# Stepwise mutation of a minibinder against a Campylobacter replication initiation protein

The target was a replication initiation protein from Campylobacter cuniculorum, possibly a single domain of it.

Target sequence: MYTQSGNFFKNINYTDLKKDFTQLKFDDIQRMKSAYSIRIYNMLVCELKQNRQSLRINLSVLQNILEVPRTLQEYKHFNQKVLKQTAKDINGKSNIILLEIKTHKTGRKVTELEFIFDYKNNDRRIRGEKVL

Starting minibinder: MSEEERVAEELRSIIEEYFREGKISSFRLKLLPQFDSIFSLIKLRKGSKAREELANKLKRVLASKERIEVDMYVGEDSDGDEIIDLTIYFLPR

Co-folded model of the target and the binder:
Amino acid sequence: MYTQSGNFFKNINYTDLKKDFTQLKFDDIQRMKSAYSIRIYNMLVCELKQNRQSLRINLSVLQNILEVPRTLQEYKHFNQKVLKQTAKDINGKSNIILLEIKTHKTGRKVTELEFIFDYKNNDRRIRGEKVL
Amino acid sequence: MSEEERVAEELRSIIEEYFREGKISSFRLKLLPQFDSIFSLIKLRKGSKAREELANKLKRVLASKERIEVDMYVGEDSDGDEIIDLTIYFLPR
């Protein structure tokens, strides 16, 4: 599923771009930098294979599944260090796109997340947003 | 107008030129403010032979921008249409 570490496109010219794309196909689509991103990606693909484009999950359950250390469990840090990196890895390096992460609160605390995602190659959604 | 919106409009202008010339069969361009990023998927018509030219033009435009990171892939979908898969990240100041 994952092919290489690092940011493949930052310093590439056209010839290297074509070559590197071929290598990524042989080693699966892309290599993500974070283990959190890989785990979340697999969860979202599982939902997509069941024809679901959203996943709502309790924050503490997700953090438990991901084995997030205590120092990153406060939502501010979790968002910055885990969720933003996940969006970057998924959107830049995979066959799916993460469109939004909705938060749901109990009182003032974020207690659930709702991931909104789809395959990149879904023409219905592309046509509806082409007006951008 | 924010920097993200300005870059998105510049990309849209370039992509729409190729679209008007019949070289692009479909495209998606989306500003993702939550992720400080722009996503675009561009499908070039089979036989247009425009993918290399467009990818190079996009690369040149983006190389002039400061404080961004770019992931750009080229490939084919299952129908044989050539694809550019582009994501741009705006780095914090």

All structures and effects on binding described here were computed, and none was measured in an experiment.

## 1. Tyr73→Phe

Tyr73→Phe, in the binder's third strand, was predicted to be harmless but no improvement, so the starting design remained the current lead. The tyrosine had rested against target Lys93, whereas phenylalanine met Leu24 and Lys25 in a shifted pose. The hydroxyl therefore seemed dispensable.

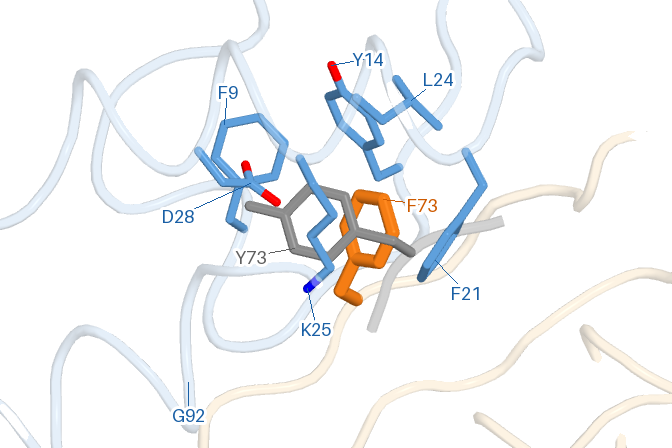
Tyr73→Phe near target Leu24, Lys25 and Gly92, with the old side chain in gray, the new one in orange and target residues in blue. Dashes in these pictures mark polar contacts in a single prediction; only those that persist from model to model count as bonds in the text.

## 2. Leu41→Tyr

With Leu41→Tyr in the second strand, predicted affinity was higher, and this design became the current lead. Leucine had touched only target Asn121, while tyrosine lay against both Lys120 and Asn121. The binder shifted, its Arg28 gaining a salt bridge to target Asp118 and its Asp77 a hydrogen bond to Asn121. The broader ring probably covered this target loop better, although the new polar contacts may have shared in the gain.

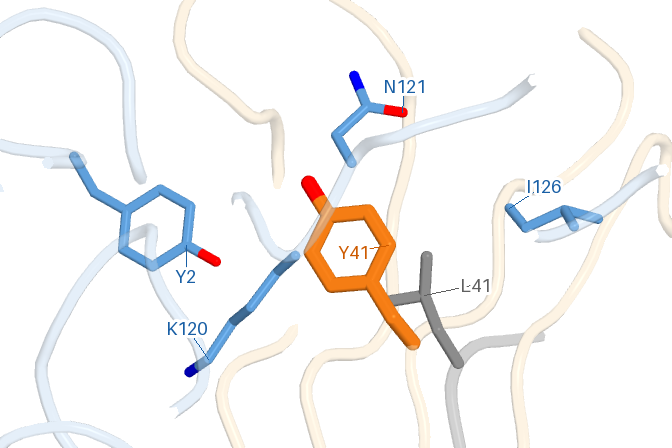
Leu41→Tyr beside target Lys120, Asn121 and Ile126.

## 3. Lys59→Arg

Lys59→Arg, in the second helix, scored level with the current lead and was not retained. The lysine had leaned on target Phe9, but after a shift in pose the arginine had no lasting partner. That contact apparently contributed little.

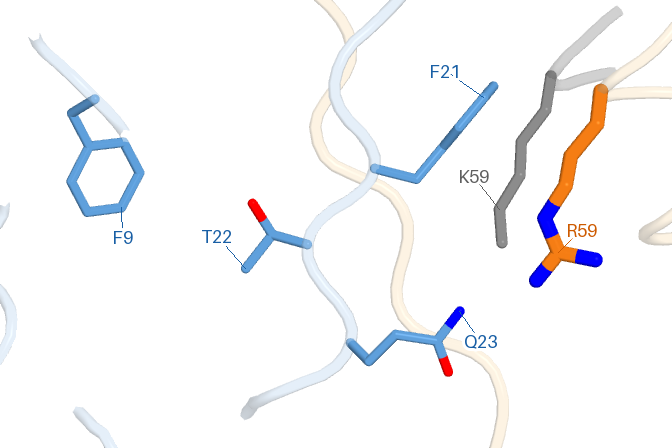
Lys59→Arg near target Phe9, Phe21 and Thr22.

## 4. Leu32→Arg

Leu32→Arg, in the first strand, was predicted to be severely harmful and was discarded. Leucine had sat against target Leu99, on an exposed hydrophobic stretch of strand. The mutant could not be placed on the target with confidence, so its contacts were uncertain. A charged group was presumably a poor match for this nonpolar surface.

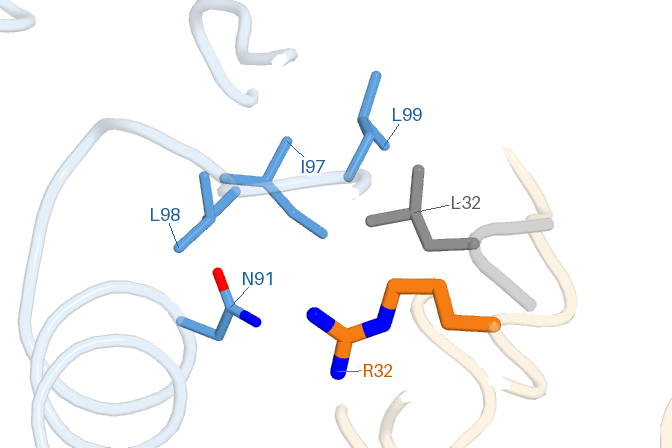
Leu32→Arg with target Ile97, Leu98 and Leu99.

## 5. Phe35→Arg

Phe35→Arg came out far behind the current lead in the prediction. From the loop after the binder's first strand, phenylalanine had reached target Ala87, Leu98, Leu99, Glu100 and Ile101, spanning a helix and a strand. Arginine held none of these contacts. As the pose shifted, binder Pro33 met Glu100, but the neighbouring Gln34 lost its hold on Ile101, including a hydrogen bond to the backbone. The ring thus appeared to anchor the loop in a largely hydrophobic site.

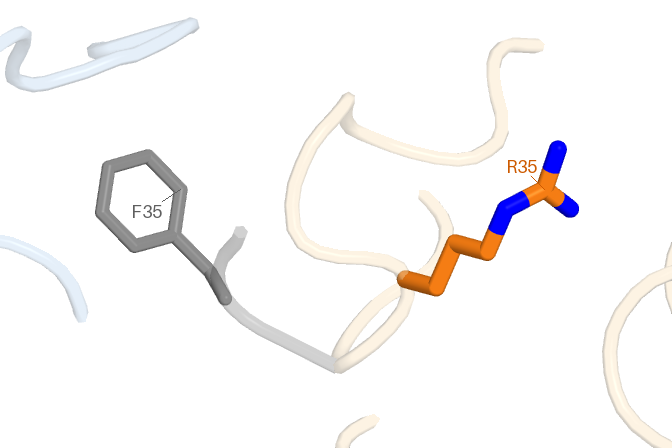
Phe35→Arg, with the old binder overlaid on the new pose and no target residue near enough to draw.

## 6. Ser26→Glu, Arg28→Phe and Tyr73→Glu

Together, Ser26→Glu, Arg28→Phe and Tyr73→Glu scored below the current lead and were dropped. In the first strand, Arg28 had formed a salt bridge with target Asp118, hydrogen-bonded to the backbone of Tyr119 and Lys120, and rested on Ile126. Phenylalanine, unable to supply those polar bonds, only grazed Gly128. Binder position 26 remained marginal.

The binder adopted a different pose, in which Glu73 met target Leu17 and Phe21 and paired with Arg31, whereas the tyrosine had lain on Tyr2 and Gly6. Losing the arginine was a plausible cause of the decline, but it was not tested alone.

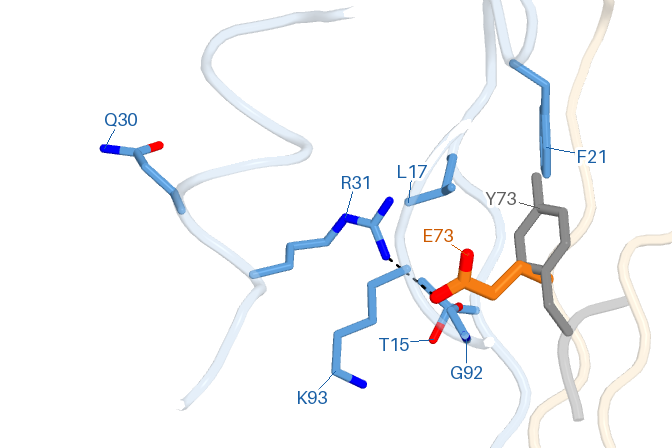
Tyr73→Glu among target Leu17, Phe21 and Arg31.

## 7. Arg28→Lys, Gln34→Ala and Glu76→Asp

Predicted affinity was lower after Arg28→Lys, Gln34→Ala and Glu76→Asp, and the current lead stood. Lys28 kept the bond to the target's Lys120 backbone and added one to Asn122, but lost Asp118, Tyr119 and Ile126. Ala34 touched Glu100 instead of bonding to Ile101, and Asp76 gave up faint contacts with Tyr2 and Gly6.

In the shifted pose, binder Asp79 paired with target Arg124, while binder Lys30 left Leu99 and Tyr89 lost its bond to Gly92. Positive charge alone evidently did not reproduce arginine's contacts, though the cost could not be assigned to one mutation.

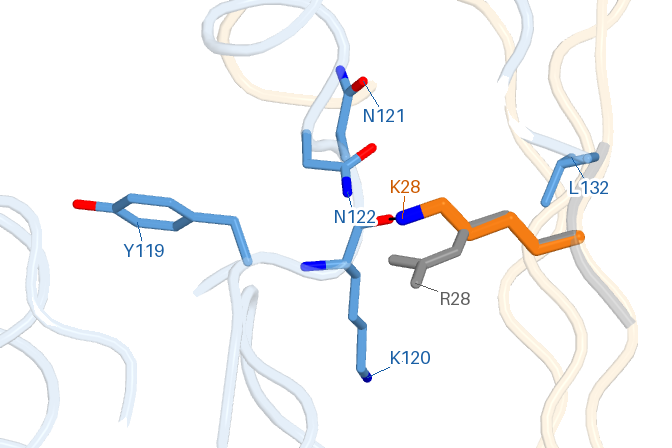
Arg28→Lys near target Tyr119, Lys120 and Asn122, with the old binder overlaid on the new pose.

## 8. Asp85→Tyr

Asp85→Tyr, in the fourth strand, scored far below the current lead. Aspartate had made a salt bridge with target Lys120 and a hydrogen bond with Tyr2. Tyrosine still touched Lys120, and also Phe21, but made neither polar bond, and the binder docked differently. Lys120 seemed to need a compact acidic partner here, which added bulk could not replace.

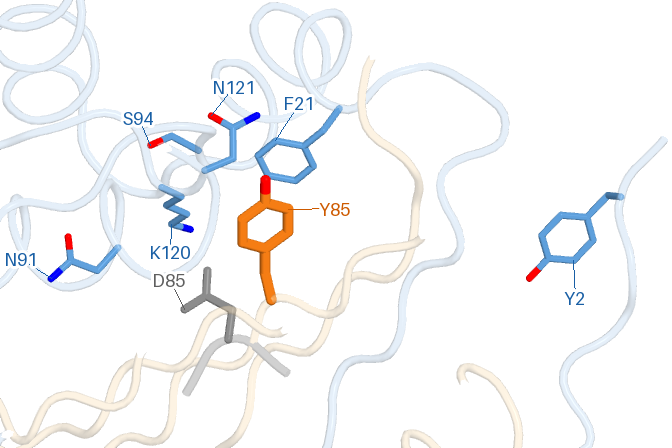
Asp85→Tyr with target Tyr2, Phe21 and Lys120.

## 9. Lys43→His, Lys59→Val and Asp81→Thr

The combination of Lys43→His, Lys59→Val and Asp81→Thr was predicted to be very harmful and was set aside. In the second strand, His43 preserved the lysine's hydrogen bond and packing with target Asn121 but, being shorter and mostly neutral, lost the salt bridge to Asp123. Val59 lost target Phe9, and Thr81 a slight contact with Asn121. The pose shifted, bringing binder Phe27 onto target Gly128. Since the Phe9 contact had disappeared without penalty in step 3, the broken salt bridge was a likelier, though unproven, explanation.

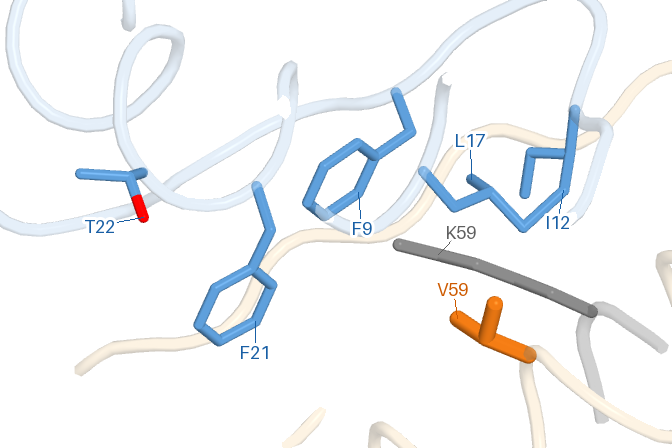
Lys59→Val near target Phe9, Ile12 and Leu17.

## 10. Phe35→Met, Asp79→Glu and Tyr89→Asp

Phe35→Met, Asp79→Glu and Tyr89→Asp left the design far behind the current lead in the prediction. Met35 kept the ring's target partners except Ile101, and loop position 79 still only brushed Asn121. In the fourth strand, Tyr89 had lain against target Lys88 and hydrogen-bonded to the backbone of Lys88 and Gly92. Aspartate scarcely reached Lys88, despite its complementary charge. The pose shifted and binder Tyr73 met target Leu24. Removing either aromatic ring, or both, could have accounted for the loss.

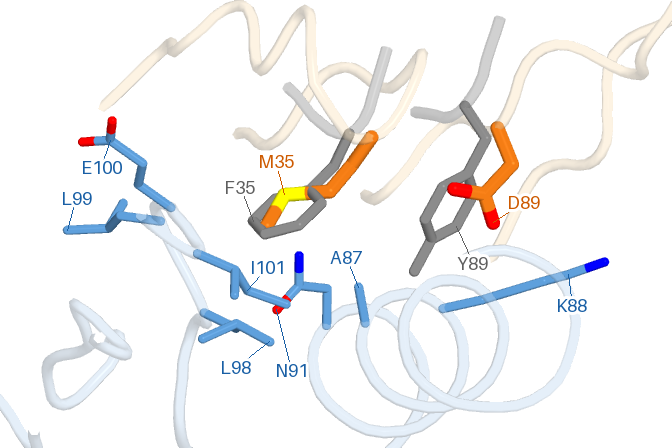
Phe35→Met and Tyr89→Asp against target Ala87, Lys88, Asn91 and Leu98 to Ile101.

## 11. Ser25→His, Phe39→Tyr and Glu76→Gln

Predicted affinity was essentially unchanged by Ser25→His, Phe39→Tyr and Glu76→Gln, which were not carried forward. In the second strand, Tyr39 sat against target Ile97 and Lys120 as phenylalanine had, suggesting room for a hydroxyl. His25 shed a glancing contact with target Leu132, and Gln76 those with Tyr2 and Gly6. With the shift in pose, binder Arg28 also lost its bond to the Tyr119 backbone, at no evident net cost.

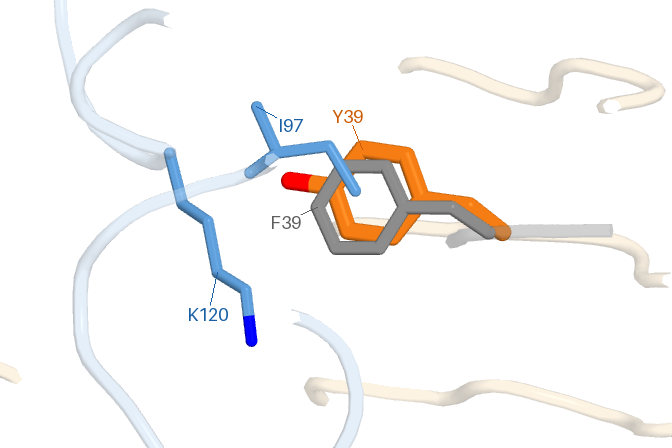
Phe39→Tyr beside target Ile97 and Lys120.

## 12. Ala8→Phe, Thr87→Val and Tyr89→Trp

Ala8→Phe, Thr87→Val and Tyr89→Trp were together predicted to be helpful, and all three entered the current lead. In the first helix, Phe8 reached target Leu132, where alanine had made no stable contact. In the fourth strand, Val87 packed against target Asn91 in place of threonine's hydrogen bond to its backbone. Trp89 gave up the tyrosine's backbone bonds but covered both Lys88 and Asn91 in a shifted pose. Broader nonpolar contact appeared to outweigh the lost hydrogen bonds, although no single mutation could be credited.

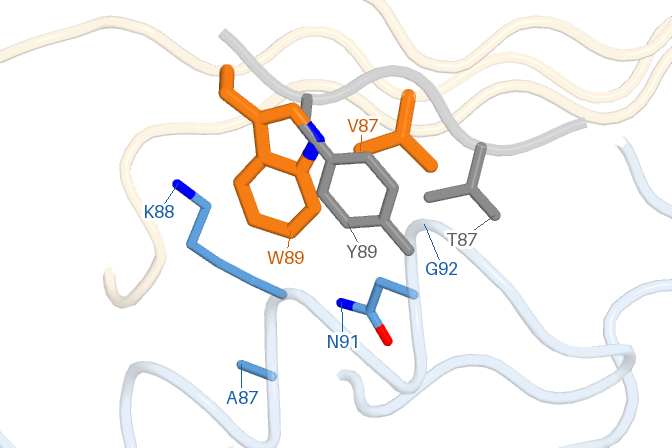
Tyr89→Trp and Thr87→Val facing target Ala87, Lys88, Asn91 and Gly92.

## 13. Gln34→Ser, Phe35→Pro and Val74→Ala

The design carrying Gln34→Ser, Phe35→Pro and Val74→Ala scored far below the current lead. Ser34 lost target Ile101, and Pro35 kept only Ala87 of the phenylalanine's partners. The shifted pose offered little in return: binder Pro33 met target Glu100, and Ala74, at a previously uninvolved third-strand position, grazed Thr22. The shorter loop side chains probably could not reach the target strand, and proline may also have altered the loop's shape.

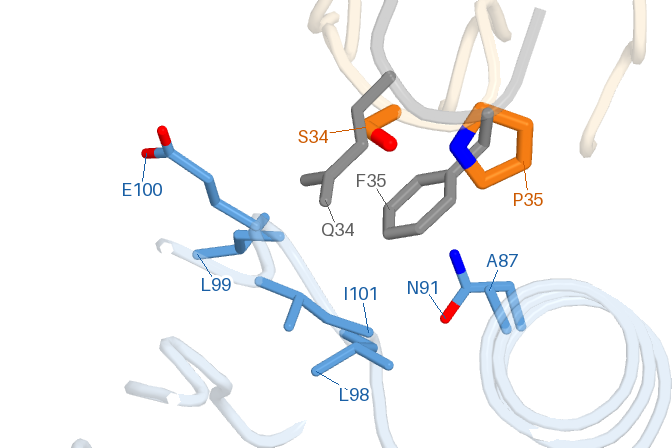
Phe35→Pro and Gln34→Ser near target Ala87, Leu98, Leu99 and Ile101.

## 14. Arg12→Trp, Gln34→Leu and Phe35→Ile

After Arg12→Trp, Gln34→Leu and Phe35→Ile, predicted affinity was much lower, and the mutations were discarded. Neither Leu34 nor Ile35 stayed in contact with the target. The binder shifted, and Trp12 in its first helix met target Arg127 and Gly128, which the arginine had not. Binder Phe27 also made a backbone-to-backbone hydrogen bond with target Ile126, and Lys30 paired with Glu129. These gains did not compensate, suggesting that the loop needed a particular shape and polar bonding as well as hydrophobicity.

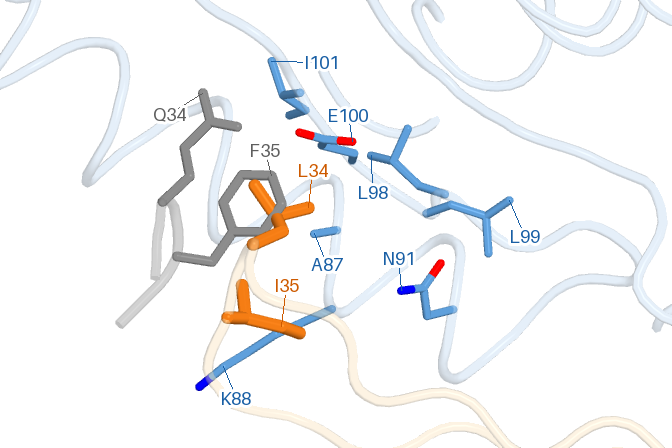
Phe35→Ile and Gln34→Leu with target Ala87 and Leu98 to Ile101.

## 15. Phe8→Met, Glu52→Asn and Glu76→Pro

Phe8→Met, Glu52→Asn and Glu76→Pro came out even with the current lead in the prediction and were not adopted. In a shifted pose, Met8 touched target Val131 instead of Leu132, so the target's C-terminal tail seemed to accept either hydrophobic side chain. Binder positions 52, in the second helix, and 76, in a loop, had no persistent target contact before or after.

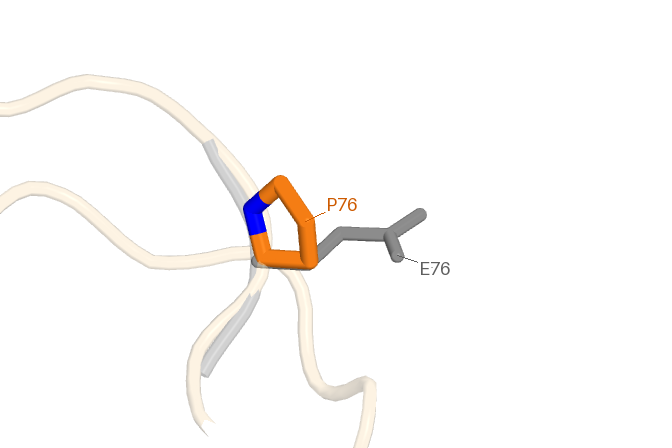
Glu76→Pro, with the old binder overlaid on the new pose and no target residue within drawing range.

## 16. Phe27→Asp, Leu32→Met and Val70→Ile

Phe27→Asp, Leu32→Met and Val70→Ile were predicted to be harmful, leaving the current lead in place. Asp27 gained a salt bridge to target Arg125 where phenylalanine had had no stable partner, Met32 preserved the contacts with Ile97 and Leu99, and Ile70 lost only a faint one with Asn7. These local changes did not explain the decline. More may have been lost through the shift in pose, which separated binder Arg28 from the target's Lys120 backbone, Lys30 from Leu99, and Asp77 from Asn121.

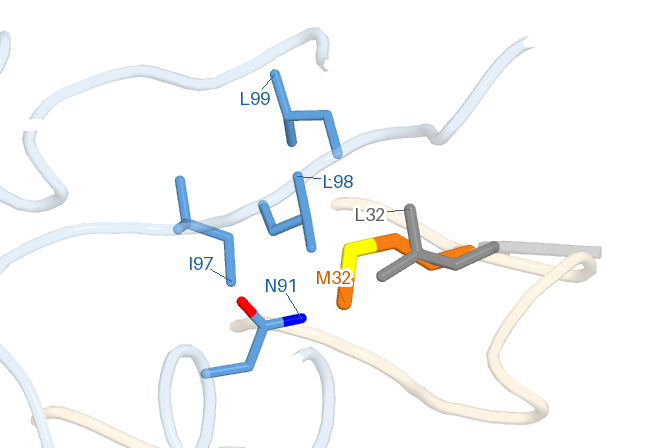
Leu32→Met against target Ile97, Leu98 and Leu99.

## The final design and the target's preferences

The best design arose at step 12 and carried Ala8→Phe, Leu41→Tyr, Thr87→Val and Tyr89→Trp. It came out far ahead of the starting design in the prediction, with a confidently modelled interface.

Final minibinder: MSEEERVFEELRSIIEEYFREGKISSFRLKLLPQFDSIFSYIKLRKGSKAREELANKLKRVLASKERIEVDMYVGEDSDGDEIIDLVIWFLPR

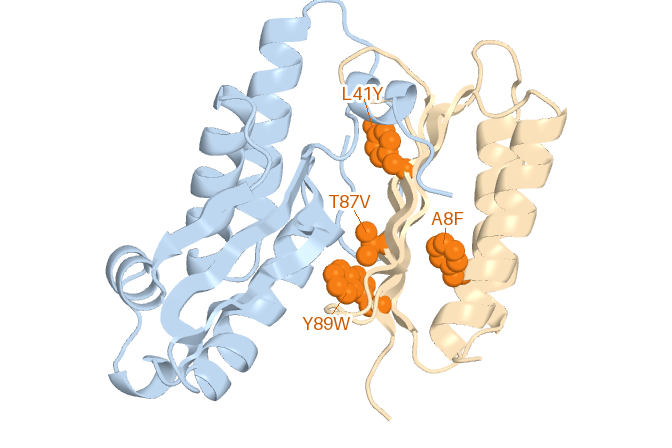
The final complex, with the target in pale blue, the binder in pale orange and the side chains that differ from the start as orange spheres.

The predictions favored hydrophobic cover for the target strand from Ile97 to Ile101, provided by binder Leu32, Phe35 and an aromatic residue at 39, with Gln34 bonding to the Ile101 backbone. Every design lacking Phe35 scored far lower, though only the arginine replacement was tested alone.

Around target Asp118 to Asp123, they favored matched charges: binder Arg28 for Asp118, Asp85 for Lys120 and, less certainly, Lys43 for Asp123. Binder Tyr41 suited Lys120 and Asn121 better than leucine did. Val87 and Trp89 against the target helix at Lys88 and Asn91, with a large hydrophobic residue at binder position 8 for the target's tail, were favored as a group.

Conservative changes at binder positions 59 and 73, and varied ones at 76, appeared tolerated. The predictions argued against arginine at 32 or 35, shortening the side chains at 34 and 35, and trading established salt bridges for bulk. New contacts near target Arg124 to Glu129 did not rescue designs that had lost these central interactions.